Designing a minibinder for a molybdopterin converting factor subunit

A tyrosine presents its aromatic ring from a strand of the target, the small subunit of molybdopterin converting factor from Natrinema. It shares the binding site with valines, glycine-rich loops and several charged side chains.

The target sequence is: METEVTVYGPLRSATGDKTVVLEWAGGIVADALAALVDAYPRAASHLYDGDAVRASVRVSLAGDRAGLEEPVPEGAALAVVPAVQGGSRH

The 94-residue minibinder starts as: DLTFRTVEHEGETINVLSAGSNRATFNLRDKDKVYEVEIRRLSDGRLRIIVRRGSREKSFLVDERAFASMLNEEDSDEDAYNFLRILIVGHYEQ

This is the structural model for those sequences.
């Protein structure tokens, strides 16, 4: 399954582009974030605190606010804003 | 103090934070909803972002340098507007 993912801020250093096409098995938003990190490991610190998605990460799915447990339909575009609160060094 | 940037969207121009000011106000549209946004620069290097619709108001803090960097990295006004919407409306609607 291919999903277009637009990323913001420091995530772009991890992906090398502002928009990437994610090849993955499909699933919920949380699965898409995991697949994104599998493809671009440097995205992990901006999206996860340990095994949990950081609370300040914001996702849109097909232009609407989306929660982590929402299914990602085929053809839907995903957008991810990384954590900006408590933004640390590095 | 410099303006972070101007963003054009559907014939409207917003100034995210004006030069010489510690405060900016503008509207964000998301579908048929209009959100009133206020950004206040704090002395500790953070911004307080206040978003209102009707009688409901939410506020949150962001690091000024991170916010400005992310906003100014957008090549197009459309992408900058989408960043603001995802961040700000996302906090309002959570």

Computation, not measurement, supplies every structure here and every judgment of whether a substitution strengthens, weakens or preserves binding.

In the starting model, binder Met70, Phe83 and Ile86 lie against target Tyr8 and its neighbours, while binder Lys31, Glu74 and Asp79 pair with target Asp64, Arg12 and Lys18, respectively. Each candidate is built on, and compared with, the baseline, meaning the best design so far.

The first candidate carries D75E, at a binder loop aspartate that grazes target Lys18. It is predicted to bind better and becomes the baseline. Glu75 makes no lasting target contact, but binder Leu87 now rests against target Val84, so the benefit may be indirect.

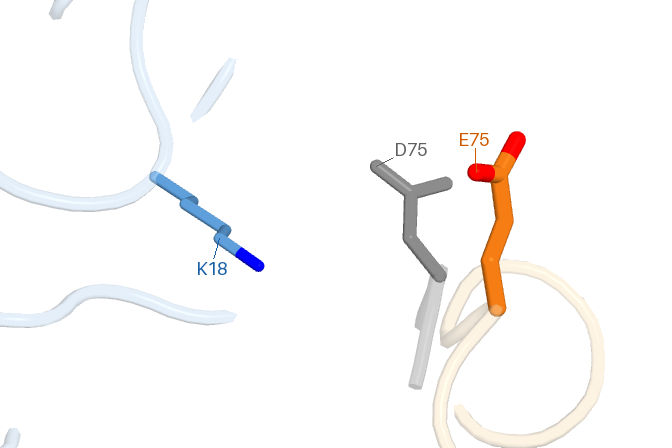
D75E is shown near target Lys18, with the old side chain gray, the new one orange and the target residue blue. Each close-up shows one of several predicted models, with close polar atoms joined by dashes; the discussion ignores those that don't recur across predictions.

The next candidate combines E73A, D79I and R85K. In the binder's helices, Glu73 and Asp79 form salt bridges with target Arg12 and Lys18, and Arg85 hydrogen-bonds to the backbone of target Gly63. It shows a large loss of predicted affinity and is dropped. No reliable bound arrangement emerges. Removing acids that face basic residues is a plausible cause, though no single substitution can be blamed.

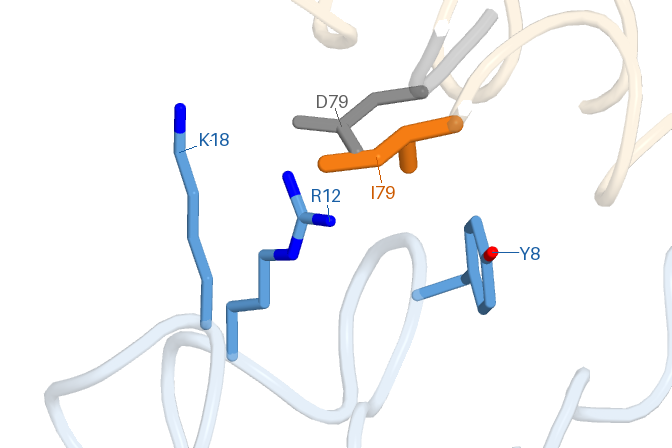
D79I is shown with target Tyr8, Arg12 and Lys18.

S43N changes a binder loop serine with no stable target contact. The substitution is computed to be roughly affinity-neutral and is not kept. Asn43 does not engage the target either, which probably explains the indifference.

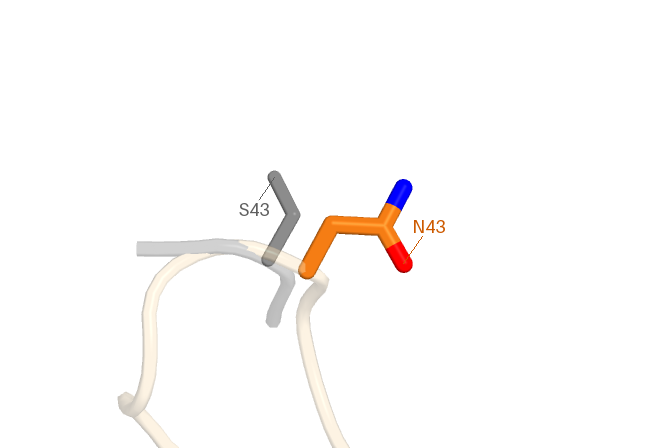
S43N is shown with no target residue close enough to draw.

F67T replaces a phenylalanine in the binder's first helix that leans on target Val84. The prediction is worse, so the baseline stands. Thr67 only brushes Val84, and binder Glu74 leaves target Tyr8. Target Arg12 also trades binder Glu73 and Glu74 for Glu75 and Asp79, suggesting that the ring helps position this region.

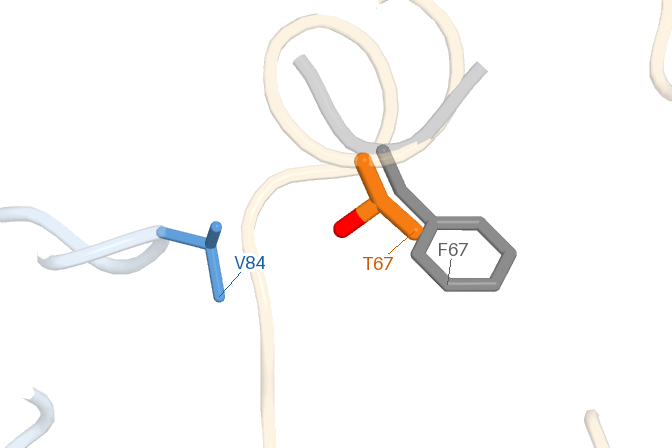
F67T is shown with target Val84.

K31H, I86S and Q94D come together. Binder loop residue Lys31 pairs with target Asp64; Ile86, in the second helix, sits against target Tyr8, Arg58, Ser60 and Val81; and terminal Gln94 skims target Arg58 and Arg65. Modelled affinity falls sharply, and the set is discarded. Asp94 gains salt bridges to both arginines, but His31 and Ser86 make only faint contact, and binder Leu87 leaves target Val84. The new charge pairing apparently cannot repay these losses.

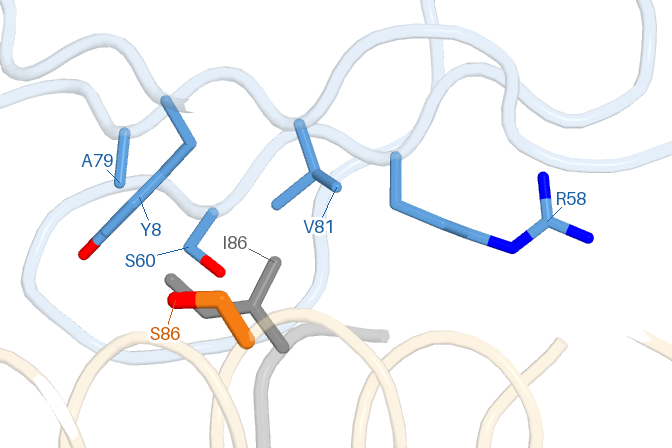
I86S is shown with target Tyr8, Arg58, Ser60, Ala79 and Val81.

F67A swaps the binder ring that meets target Val84 for a methyl side chain. This is predicted to reduce affinity and is not kept. Ala67 has no steady hold on the target, binder Glu74 leaves target Tyr8, and target Arg12 exchanges binder Glu73 and Glu74 for Glu75. Since alanine is nonpolar, threonine's polarity alone is unlikely to explain the earlier result.

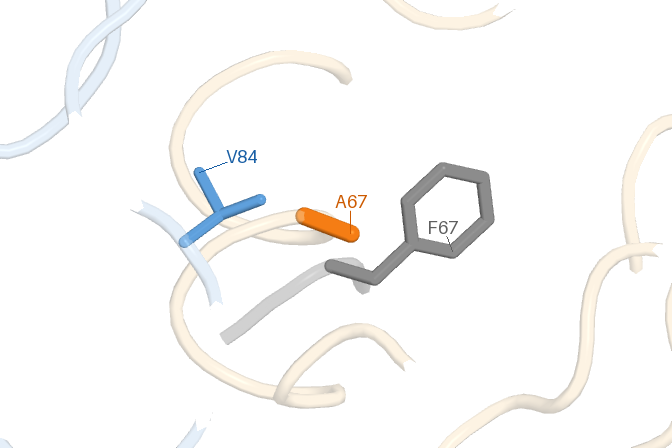
F67A is shown with target Val84.

F67V puts a branched hydrophobic side chain at the same binder position, opposite target Val84. Predicted binding is worse, leaving the baseline unchanged. Val67 scarcely reaches Val84, and the neighbouring contacts shift as they do with alanine. Together, these replacements suggest that the position needs phenylalanine's reach or shape.

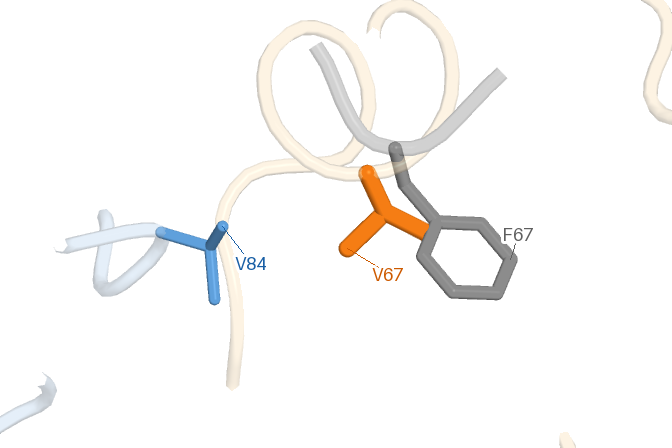
F67V is shown with target Val84.

N82L alters an asparagine in the binder's second helix that lightly touches target Tyr8. The candidate shows a large loss of computed affinity and is set aside. Leu82 touches Tyr8 just as lightly, while binder Asp79 loses its salt bridge to target Lys18. That may contribute, but the contacts do not explain so large an effect.

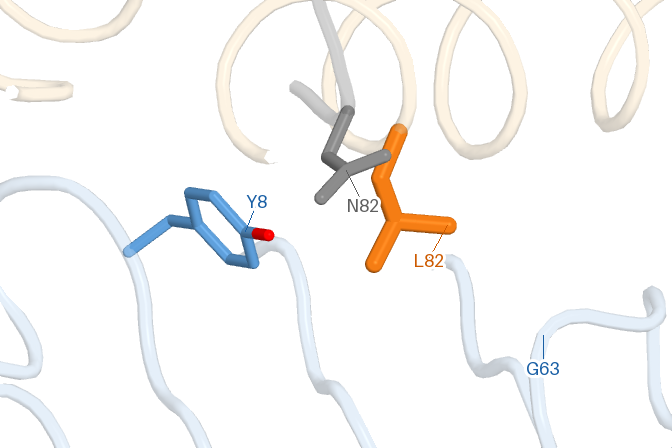
N82L is shown with target Tyr8 and Gly63.

I86L exchanges the binder isoleucine lying against target Tyr8, Arg58, Ser60 and Val81 for its isomer. The change is expected to reduce affinity greatly and is rejected. Leu86 keeps Arg58 and Val81 but gives up Tyr8 and Ser60. Binder Leu87 also leaves target Val84, although binder Leu61 gains a backbone hydrogen bond to target Gly86. Isoleucine branches closer to the backbone than leucine, and that shape seems to fit this surface.

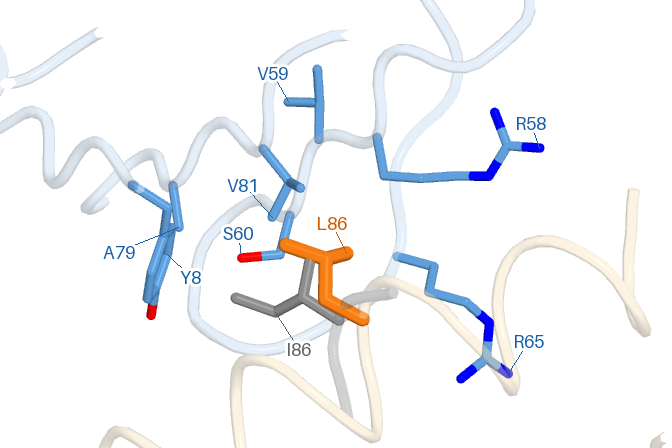
I86L is shown with target residues including Tyr8, Arg58, Ser60 and Val81.

E74K reverses the charge of a binder loop glutamate that rests on target Tyr8 and pairs with target Arg12. The prediction is far worse, and the baseline holds. Lys74 makes no persistent contact and binder Leu87 leaves target Val84, though binder Glu73 gains a hydrogen bond to the backbone of target Gly9. Target Arg12 and Lys18 probably repel the lysine.

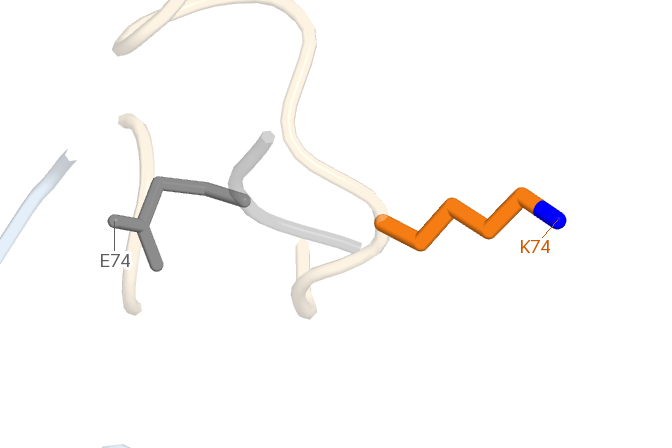
E74K is shown with the old binder laid onto the new pose and no target residue close enough to draw.

D1S changes the binder's first residue, which has no settled target contact. The candidate gains predicted affinity and becomes the baseline, retaining D75E. Ser1 makes no steady contact either, so the contacts leave this gain unexplained.

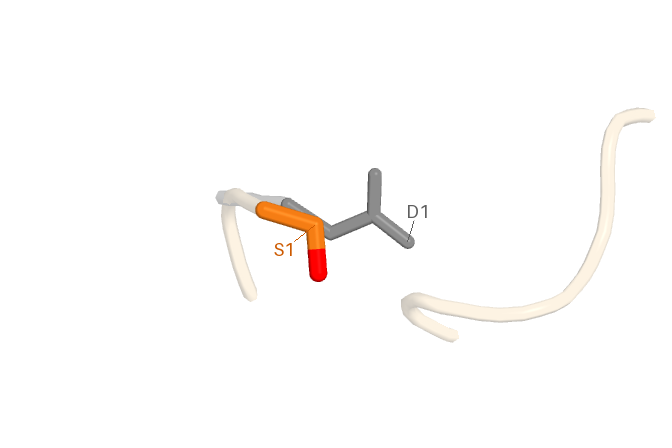
D1S is shown with no target residue within drawing range.

Another candidate joins T3E, F4L and D63S. Binder Thr3 and Phe4 have no stable target partners, whereas Asp63, on a binder strand, shares a backbone hydrogen bond with target Val84 and lies against target Gln85 and Gly86. The combination lowers modelled affinity and is dropped. Glu3 and Leu4 remain unengaged, Ser63 only skims Val84 and Gln85, and binder Phe67 loses Val84. A looser hold on this target loop may be responsible, but this candidate cannot separate the substitutions.

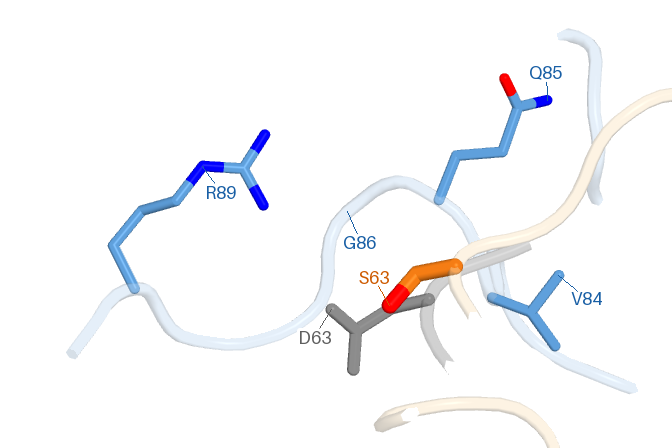
D63S, from the combined candidate, is shown with target Val84, Gln85, Gly86 and Arg89.

D63S alone replaces the same binder aspartate beside target Val84, Gln85 and Gly86. It is predicted to bind worse and is not kept. Ser63 preserves the backbone hydrogen bond but loses the packing against Gln85 and Gly86. This substitution thus suffices for a loss, probably because serine covers less of the loop.

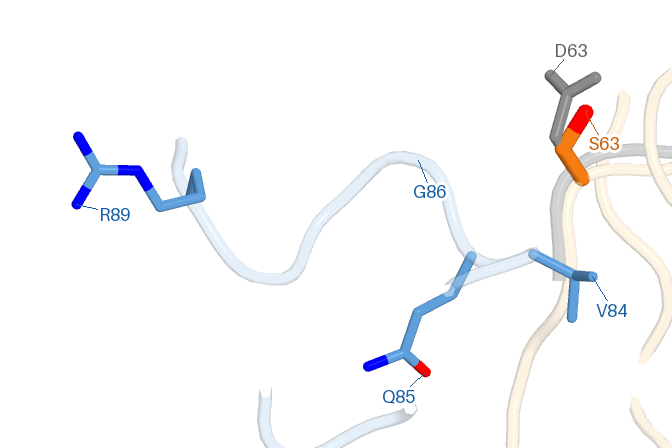
D63S alone is shown with target Val84, Gln85, Gly86 and Arg89.

H91M replaces a histidine in the binder's second helix that both rests against and hydrogen-bonds to target Arg58. Computed affinity drops, so the baseline stays. Met91 merely grazes Arg58, and binder Val62 and Phe67 lose target Val84, although binder Glu74 gains a hydrogen bond to the backbone of target Gly9. Arg58 may prefer a polar partner.

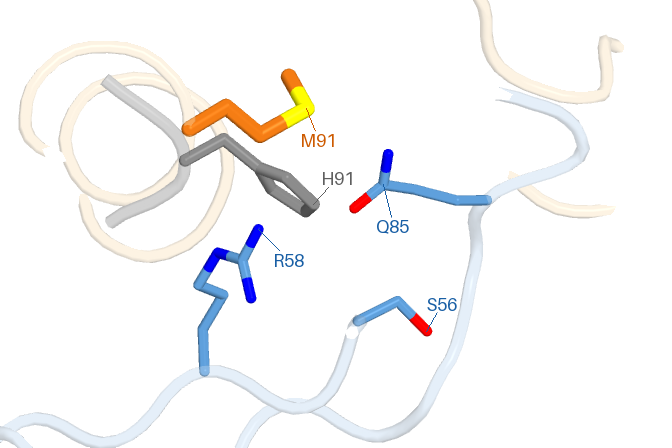
H91M is shown with target Ser56, Arg58 and Gln85.

L2A, A24G and H91T arrive together. Binder Leu2, in a loop, and Ala24, in a strand, lack steady target contacts, while His91 engages target Arg58. The set is predicted to enhance affinity, and all three enter the baseline. Thr91 keeps a hydrogen bond to Arg58 without histidine's packing, Ala2 and Gly24 stay unengaged, and binder Glu93 loses contact with target Arg65. This fits a polar preference at position 91, but the contacts do not explain the gain, and no one substitution can take credit.

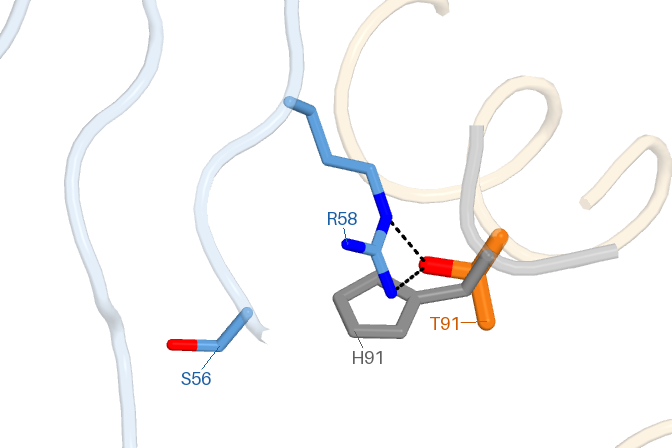
H91T is shown with target Ser56 and Arg58.

F83L changes a ring in the binder's second helix that sits against target Tyr8 and Val81. Predicted binding is better, and the substitution is kept. Leu83 retains both partners, binder Met70 now reaches target Val81, and target Lys18 forms a salt bridge with binder Glu74 while lying against binder Asp79. The smaller side chain may let its neighbours settle closer.

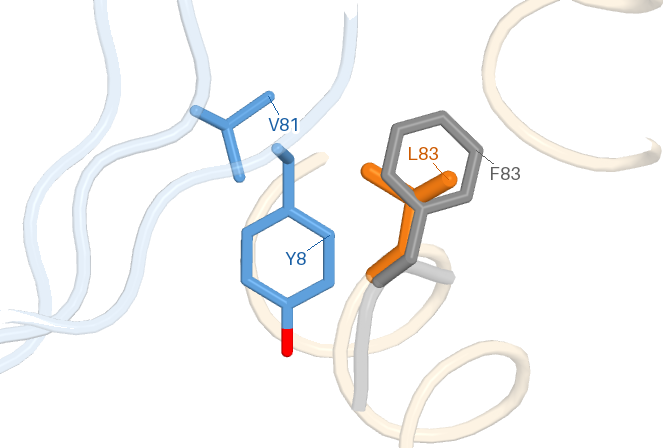
F83L is shown with target Tyr8 and Val81.

This last baseline is the best design overall. It carries D1S, L2A, A24G, D75E, F83L and H91T, has a confidently modelled interface, and is predicted to bind far better than the start.

Its sequence is: SATFRTVEHEGETINVLSAGSNRGTFNLRDKDKVYEVEIRRLSDGRLRIIVRRGSREKSFLVDERAFASMLNEEESDEDAYNLLRILIVGTYEQ

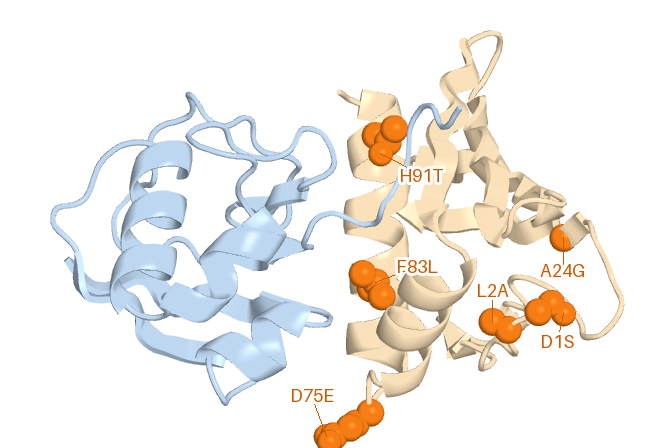
The whole final complex is shown with the target pale blue, the binder pale orange and side chains that differ from the start as orange spheres.

For this target, the predictions favor closely fitted hydrophobic side chains over Tyr8, Val81 and Val84. On the binder, that means leucine rather than phenylalanine at 83, isoleucine rather than leucine at 86, and phenylalanine rather than a small residue at 67. Binder Val62 and Met70 also cover this surface, though neither is varied.

Around that core, the predictions favor complementary polar groups on the binder: an acid at 74 near target Arg12 and Lys18, aspartate at 63 beside target Gln85, asparagine at 82, and probably a hydrogen-bonding residue at 91 for target Arg58. Binder Lys31, Glu73, Asp79 and Arg85 also seem worth keeping, although they are changed only in combinations. The changes to avoid are a positive charge at 74, leucine at 82, methionine at 91, and reshaping the side chain at 86, even when the swap looks conservative.